User: The target is a bacterial thioredoxin-like fold domain-containing protein.

Target sequence: MKIELYRTILCPRCLLVSRALQKIVAHSPHLELETIEVATNLMRTRKAGIKTVPTIKIGNDVLTGLILTPRMIHRFIEKHLQDNDSGPT

Starting nanobody, numbered sequentially: QVQLVESGGGLVQAGGSLRLSCAASGATASRVSITWFRQAPGKEREFVAAVSWNGGITTYLPSVKGRFTISRDNAKNTVYLQMSSLKPEDTAVYYCGGYYRDESGGGELYYYWGQGTQVTVSS

Predicted complex (target, then binder):
Amino acid sequence: MKIELYRTILCPRCLLVSRALQKIVAHSPHLELETIEVATNLMRTRKAGIKTVPTIKIGNDVLTGLILTPRMIHRFIEKHLQDNDSGPT
Amino acid sequence: QVQLVESGGGLVQAGGSLRLSCAASGATASRVSITWFRQAPGKEREFVAAVSWNGGITTYLPSVKGRFTISRDNAKNTVYLQMSSLKPEDTAVYYCGGYYRDESGGGELYYYWGQGTQVTVSS
């Protein structure tokens, strides 16, 4: 399952989310993390409808907010794990 | 609505110094955090240094730390990159980029880029 993190430099909130995602992915071989630096990927970010950081995207679903706690991140990922075990083709 | 204009590039001998400026203008220019990137021919754009809009946070690419200093003059809305002990490897087009977070609108980000300024370090 591919997880996308939209982030930018000089963003303490982004650093916390990145650390949480890296820890989760390290323990789950079925998860893949891609980090998108918004400053150098403005077109991709706009096409994805991303207006703020940090934002986590799985498929067409996004998790964003002022504070993204590890529990919120875990719940968001778990919501999508059952769907990805079926593996759409 | 922010415009960024780089200046101060040029040709300098190795070991020399240059000071780059990034002048910000527009309604929210005082709230823009500034990042310097550089791009050498045939290479990807590389982060160099950044300073937050309030001047409280700075960070540097490890290979320039101790040689480059980023600073901010809020009265002029201008960010400086003081480059010292320049090496041929520092030759690149230097770009200032900025971002503004609109806290009144749920934290929406706006990004701005300057046109770039050439720095050439000769041996």
């Amino acid at each position: 399952m591919k997880i996308e993190l939209y982030r930018t430099i000089l963003c303490p909130r982004c650093l916390l989310v990145s650390r949480a995602l890296q820890k989760i992915v390290a323990h789950s071989p079925h998860l893949e993390l891609e980090t998108i630096e918004v400053a150098t990927n403005l077109m991709r970010t706009r096409k994805a409808g991303i207006k703020t950081v940090p934002t986590i995207k799985i498929g067409n679903d996004v998790l964003t907010g002022l504070i993204l706690t590890p529990r919120m991140i875990h719940r968001f990922i778990e919501k999508h794990l059952q769907d990805n075990d079926s593996g759409p083709t | 609505q922010v415009q960024l204009v780089e200046s101060g590039g040029g040709l300098v001998q190795a070991g020399g110094s240059l000071r780059l400026s990034c002048a910000a203008s527009g309604a929210t220019a005082s709230r823009v955090s500034i990042t310097w990137f550089r791009q050498a021919p045939g290479k990807e754009r590389e982060f160099v240094a950044a300073v937050s809009w309030n001047g409280g946070i700075t960070t540097y690419l490890p290979s320039v730390k101790g040689r480059f200093t980023i600073s901010r003059d809020n009265a002029k809305n201008t960010v400086y990159l003081q480059m010292s002990s320049l090496k041929p490897e520092d030759t690149a087009v230097y770009y200032c980029g900025g971002y503004y977070r609109d806290e009144s609108g749920g934290g929406e980000l706006y990004y701005y880029w300057g046109q770039g300024t050439q720095v050439t370090v000769s041996s």

Model: All structures and binding changes here are computed predictions, not laboratory measurements.

User: The first step is Arg101→Leu in the binder's CDR3. The arginine hydrogen-bonds to target Thr52 and the Val53 backbone, close to Arg13. What happens?

Model: Predicted affinity is much higher, and this becomes the reference for further mutations. Leu101 packs against target Val53, and the pose shifts, with binder Thr35 now hydrogen-bonding to the target's Ala39 backbone. Removing a positive charge beside target Arg13 probably relieves repulsion.

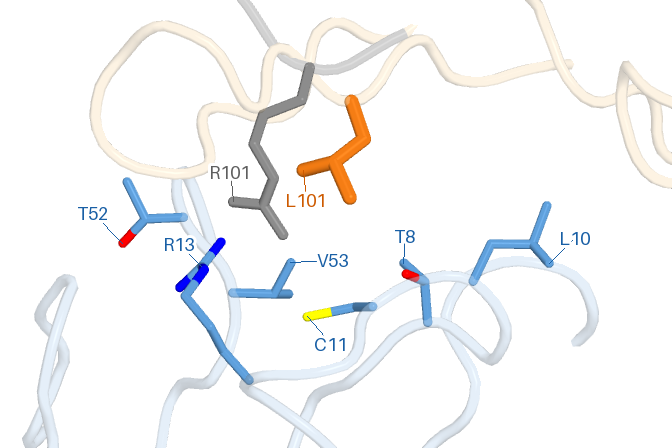
Arg101→Leu near target Arg13, Thr52 and Val53, with the old side chain gray, the new one orange and target residues blue. In every panel, a dashed line is a polar contact in that particular model; the discussion ignores those that don't recur across predictions.

User: What about Ala50→Ile with Trp53→Tyr in CDR2? The alanine grazes target Ala39, and the tryptophan rests on Leu10.

Model: The pair underperforms in silico and is dropped. Ile50 packs against target Ala39, but Tyr53 has no stable contact. Lost cover over target Leu10 may matter, though neither mutation is isolated.

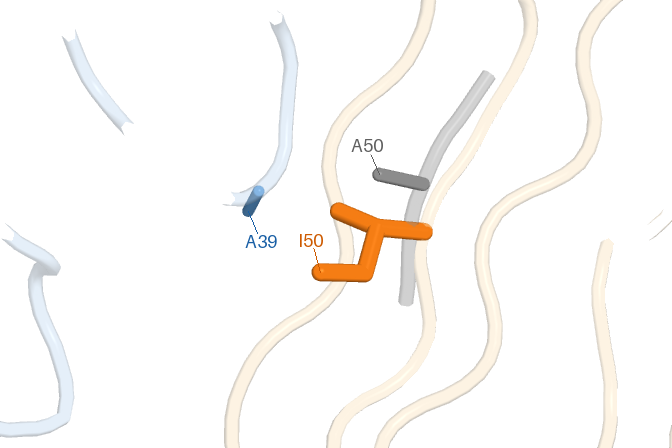
Ala50→Ile beside target Ala39.

User: And Glu108→Lys, where the glutamate only brushes target Lys51 and Thr52?

Model: Predicted affinity is essentially unchanged, so the reference stays. Lysine is just as peripheral, suggesting that charge matters little here.

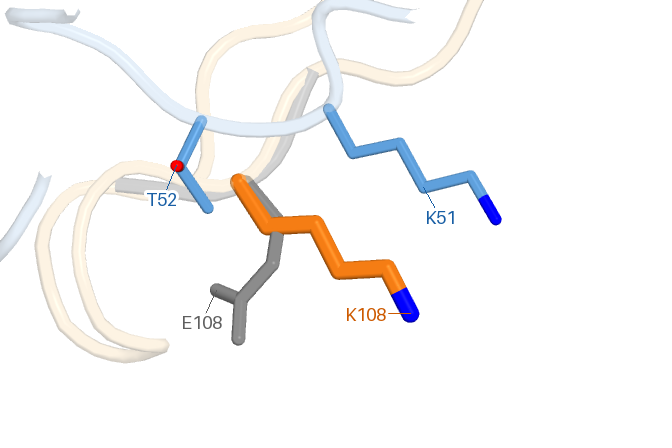
Glu108→Lys beside target Lys51 and Thr52.

User: Next come Trp53→His and Tyr99→His. The tryptophan contacts target Leu10; the tyrosine lies against Thr8, Val38, Ala39 and Leu42.

Model: The predicted effect is strongly negative, and both are discarded. The pose moves, His53 makes no lasting contact, and His99 trades the packing for a hydrogen bond to the target's Ile9 backbone. Smaller, more polar rings probably cover these nonpolar surfaces poorly.

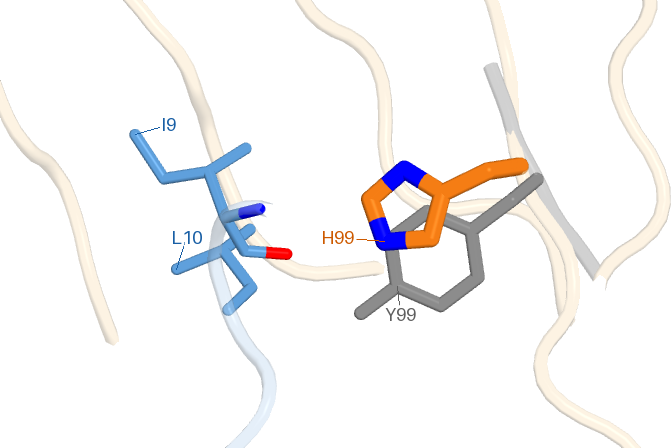
Tyr99→His near target Ile9 and Leu10, with the old binder laid onto the new pose.

User: How about Ile57→Thr with Gly107→Asp? The isoleucine packs against target Ile9 and Leu10, and the glycine shares a backbone hydrogen bond with Val53.

Model: This underperforms badly in silico, leaving the reference in place. Asp107 keeps the backbone bond and adds a salt bridge to target Arg13, while Thr57 only skims Ile9. Lost hydrophobic packing, lost glycine flexibility or both could outweigh the bridge.

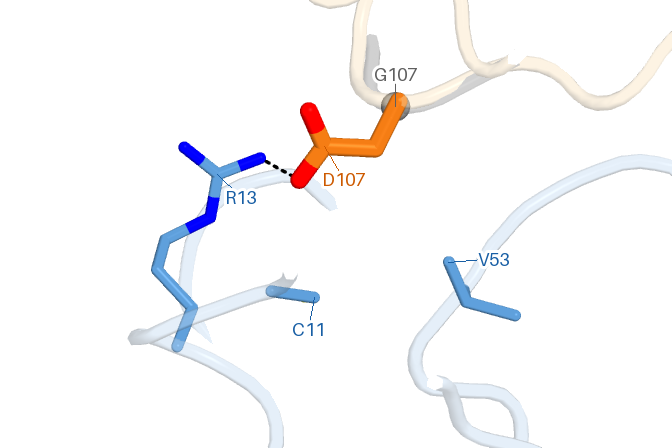
Gly107→Asp among target Cys11, Arg13 and Val53.

User: Now take Ile57→Trp, Tyr99→Phe and Tyr111→Phe. Ile57 touches target Ile9 and Leu10, and Tyr99 covers Thr8, Val38, Ala39 and Leu42. Tyr111 meets Leu42, Thr45 and Arg46 and hydrogen-bonds to the Ile50 backbone.

Model: The trio outperforms the reference in silico and replaces it. Trp57 spans target Ile9, Glu37 and Ala39, Phe99 adds Leu10, and Phe111 keeps its packing without the hydrogen bond. Broader nonpolar coverage may explain the gain, but no single mutation can claim it.

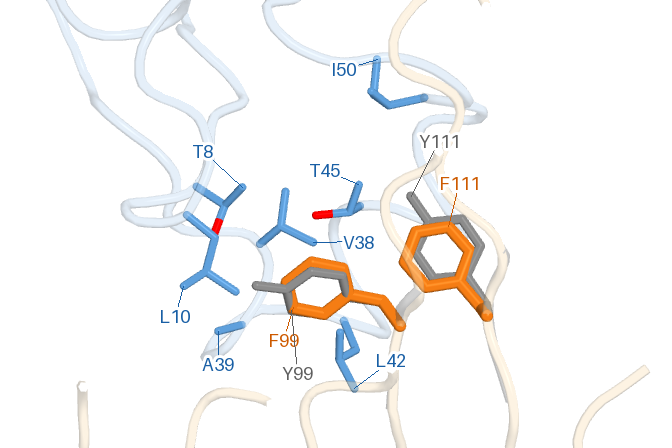
Tyr99→Phe and Tyr111→Phe around target Thr8, Leu10, Leu42 and Thr45.

User: What does Phe111→Gln do? That ring sits against target Leu42, Thr45 and Arg46.

Model: Predicted affinity is far lower, so phenylalanine stays. Glutamine finds no steady partner, suggesting that this helical face needs a broad, nonpolar side chain.

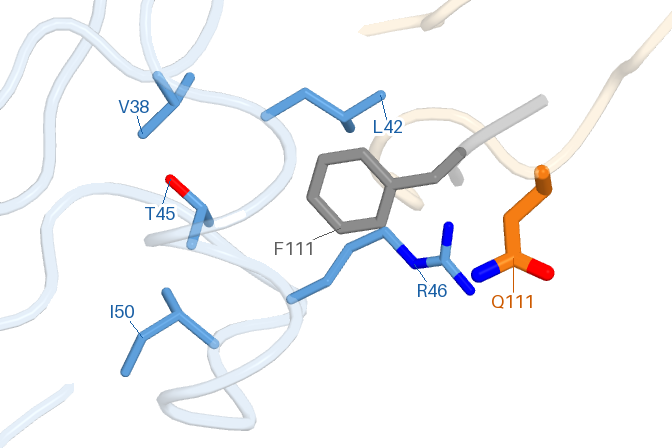
Phe111→Gln facing target Leu42, Thr45 and Arg46.

User: Consider Ser33→Lys in CDR1, with Gly98→Asp and Gly106→Asp. Ser33 lightly touches target Leu10, Gly98 grazes Leu42, and Gly106 brushes Thr52, Val53 and Leu66.

Model: The predicted effect is sharply negative, and none is kept. No reliable pose emerges, so there are no contacts to interpret. Each adds bulk and charge near nonpolar target residues, a plausible cause.

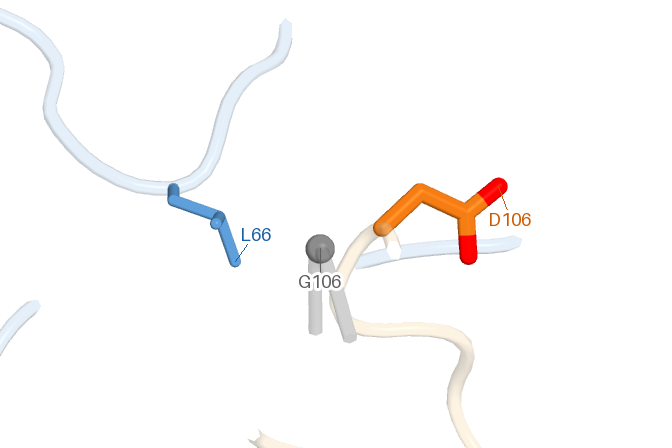
Gly106→Asp near target Leu66.

User: And Trp57→Ile with Phe99→Leu? The tryptophan meets target Ile9, Glu37 and Ala39; the phenylalanine meets Thr8, Leu10, Val38, Ala39 and Leu42.

Model: Predicted affinity is lower, so both aromatics remain. Ile57 contacts target Ile9 and Leu10, Leu99 loses Thr8 and Leu10, and binder Glu103 loses its salt bridge to target Arg13. The smaller side chains seem to fill the interface less well.

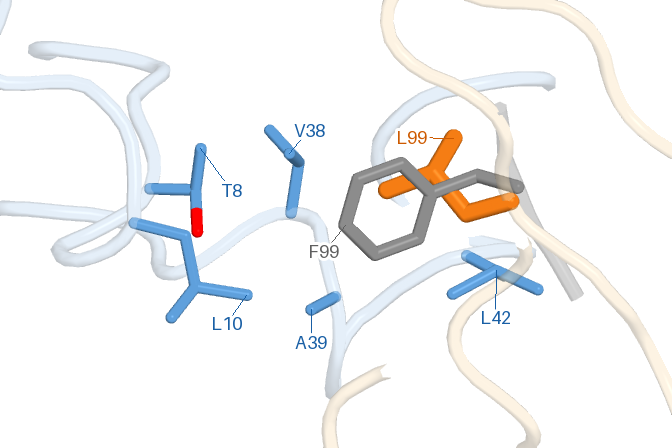
Phe99→Leu among target Thr8, Leu10, Val38, Ala39 and Leu42.

User: The next step combines Ser52→Gly, Phe99→Val and Glu103→Leu. The serine touches target Leu10, the phenylalanine covers the patch from Thr8 to Leu42, and the glutamate pairs with Arg13.

Model: This underperforms by a wide margin in silico and is set aside. Gly52 loses steady contact, Val99 reaches only target Ala39 and Leu42, and Leu103 gives up the salt bridge while hardly touching Leu10. Any of these losses could contribute.

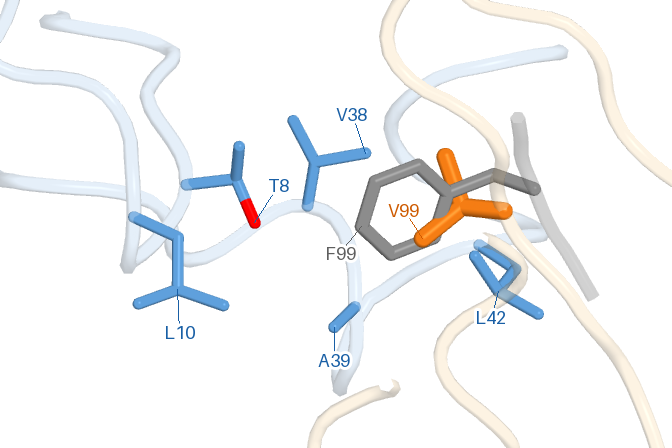
Phe99→Val among target Thr8, Leu10, Val38, Ala39 and Leu42.

User: What about Gly98→Asp alone, at its slight contact with target Leu42?

Model: Predicted affinity is again much lower, and glycine stays. The pose is unreliable, so this mutation alone could account for the earlier triple's result. The site may lack room for a charged side chain, or the loop may need glycine's flexibility.

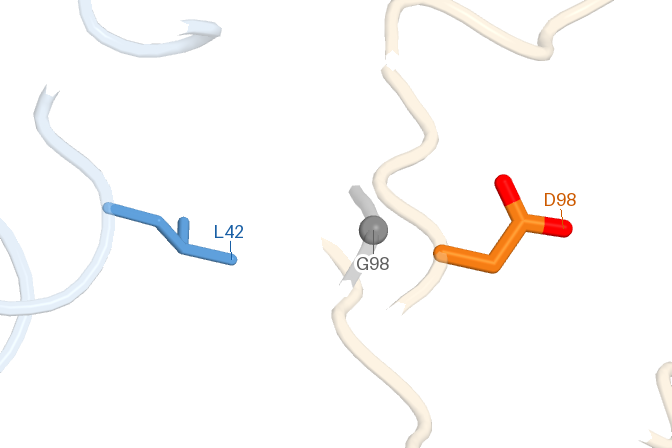
Gly98→Asp beside target Leu42.

User: Suppose Ser33→Asn joins Glu108→Lys. The serine is at the edge of target Leu10, and the glutamate skims Lys51 and Thr52.

Model: The predicted effect is positive, making this the new reference. Asn33 packs against target Leu10, while Lys108 remains peripheral. Elsewhere, binder Phe111 gains target Val38, Phe99 loses Leu10, and Leu101 leaves Val53. Asparagine is the likelier contributor, since the lysine alone made little difference, though in an earlier background.

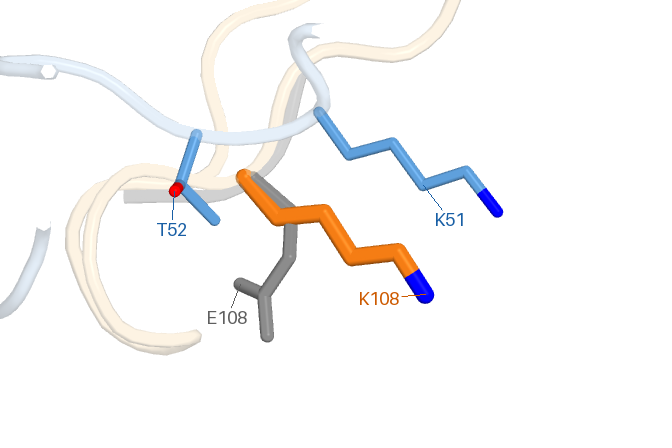
Glu108→Lys near target Lys51 and Thr52.

User: How do Trp57→Ser and Leu101→Phe fare? The tryptophan now covers target Ile9, Leu10 and Ala39, and the leucine touches Cys11.

Model: They underperform in silico and are not retained. Phe101 reaches target Thr8, Cys11 and Val53, but Ser57 only grazes Ile9. Losing the large ring plausibly costs more than phenylalanine adds.

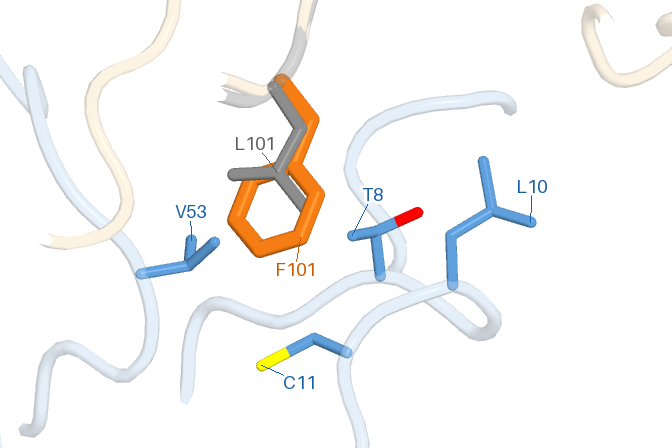
Leu101→Phe among target Thr8, Leu10, Cys11 and Val53.

User: And Phe99→Leu by itself? The ring currently contacts target Thr8, Val38, Ala39 and Leu42.

Model: Predicted affinity is lower, so the reference holds. Leucine loses target Thr8 while keeping the rest, suggesting that hydrophobicity alone is insufficient and the ring's reach matters.

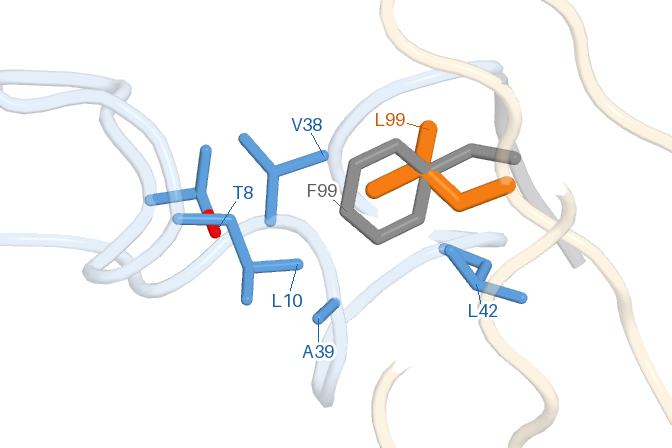
Phe99→Leu between target Thr8, Val38, Ala39 and Leu42.

User: What of Leu109→Asp? The leucine packs against target Val38, Lys51 and Val53, and its backbone hydrogen-bonds to that of Lys51.

Model: The predicted effect is severely negative, and leucine stays. No trustworthy pose is found. Burying a carboxylate between the target's valines is probably costly, even with a lysine nearby.

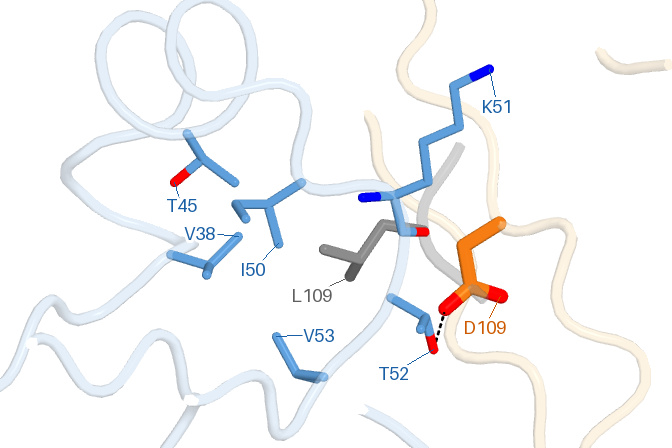
Leu109→Asp near target Val38, Lys51 and Val53.

User: Does Phe99→Tyr change things at the patch of target Thr8, Val38, Ala39 and Leu42?

Model: The two perform about equally in silico, and phenylalanine is retained. Tyrosine preserves the packing and adds a hydrogen bond to target Thr8, so the ring appears to matter more than the hydroxyl.

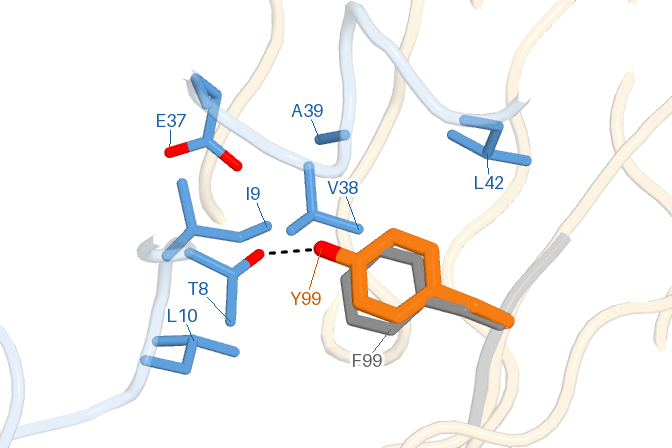
Phe99→Tyr near target Thr8, Val38, Ala39 and Leu42.

User: And Gly97→Val, where the glycine hardly reaches target Leu42?

Model: Predicted affinity is lower, so glycine remains. Val97 packs against target Leu42, but binder Phe99 loses target Thr8 and Val38 while gaining Leu10, and Phe111 loses Thr45. The added bulk seems to displace the neighboring rings.

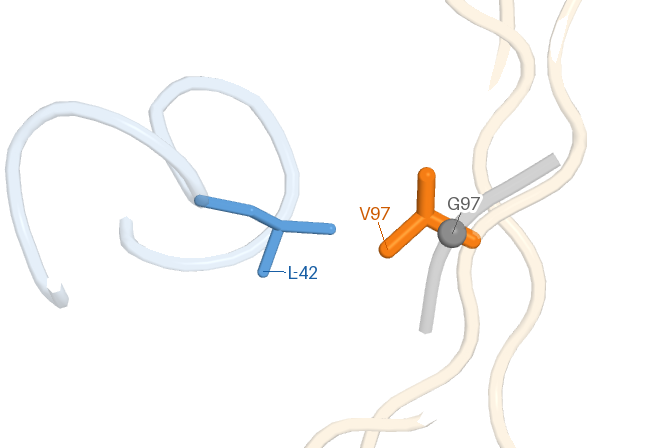
Gly97→Val beside target Leu42.

User: Take Gly97→Arg, Phe99→His and Leu109→Val together. Gly97 brushes target Leu42, Phe99 covers Thr8, Val38, Ala39 and Leu42, and Leu109 meets Val38, Lys51 and Val53.

Model: The combination underperforms heavily in silico and is dropped. Arg97 hydrogen-bonds to the target backbone at Val38 and Ala39, and His99 to Thr8. However, His99 packs only against Ala39, Val109 only against Val53, and binder Phe111 loses target Leu42 and Thr45. The new polar bonds apparently cannot replace that packing.

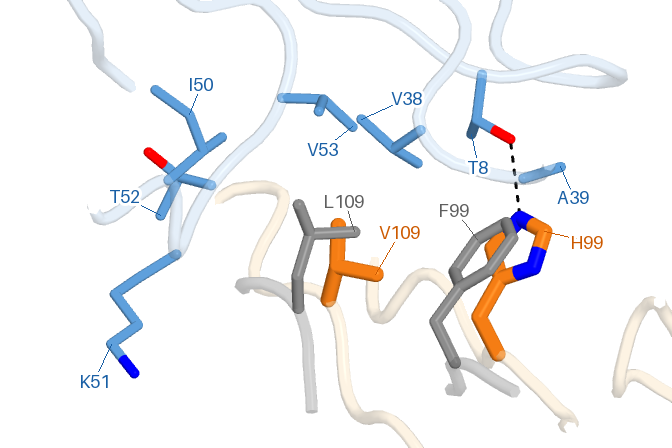
Leu109→Val and Phe99→His near target Thr8, Val38, Ala39, Lys51 and Val53.

User: What about Gly107→Asp with Lys108→Phe? The glycine bonds to the target's Val53 backbone, and the lysine skims Lys51 and Thr52.

Model: The predicted effect is negative, so neither is adopted. Asp107 keeps the backbone bond and again pairs with target Arg13, while Phe108 packs against Thr52. These contacts do not explain the decline; losing glycine's backbone freedom might.

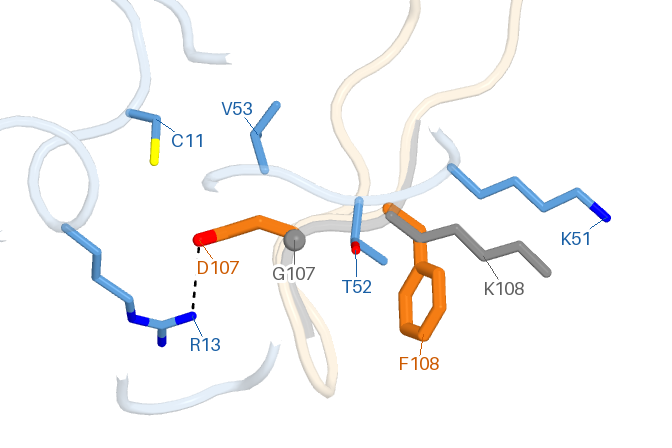
Gly107→Asp and Lys108→Phe near target Arg13, Lys51, Thr52 and Val53.

User: Which design is best overall?

Model: The reference carrying Ser33→Asn, Ile57→Trp, Tyr99→Phe, Arg101→Leu, Glu108→Lys and Tyr111→Phe. It far outperforms the start in silico, with a confidently modelled interface.

Its sequence: QVQLVESGGGLVQAGGSLRLSCAASGATASRVNITWFRQAPGKEREFVAAVSWNGGWTTYLPSVKGRFTISRDNAKNTVYLQMSSLKPEDTAVYYCGGFYLDESGGGKLYFYWGQGTQVTVSS

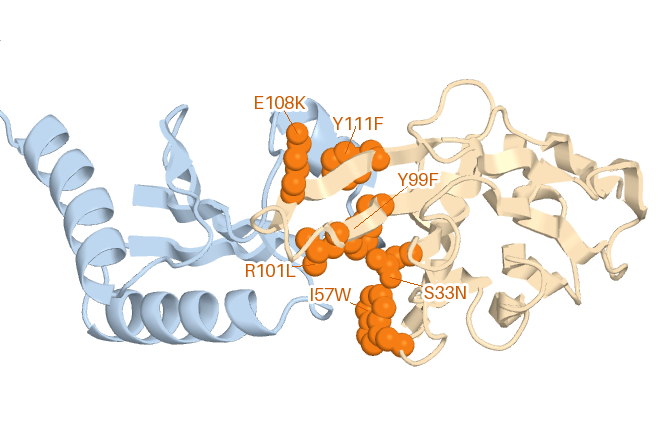
The final complex, with the target pale blue, the binder pale orange and side chains that differ from the start as orange spheres.

User: What does this target want from a binder?

Model: The predictions favor broad hydrophobic packing, especially around target Val38, Ala39 and Leu42. On the binder, that means phenylalanine or tyrosine at 99, phenylalanine at 111 and leucine at 109, supported by framework Phe37, Phe47 and Trp113. Target Ile9 and Leu10 appear to suit a large nonpolar residue such as Trp57, with Asn33 alongside on Leu10.

Near target Arg13, the predictions favor leucine over arginine at binder position 101. The best design also keeps Glu103's salt bridge, and backbone bonds from binder 107 and 109 to target Val53 and Lys51. Binder position 108 tolerates either charge.

The predictions argue against replacing binder Gly97, Gly98 and possibly Gly107, shrinking the interface aromatics, putting aspartate at 109, or trading nonpolar packing for extra hydrogen bonds and salt bridges.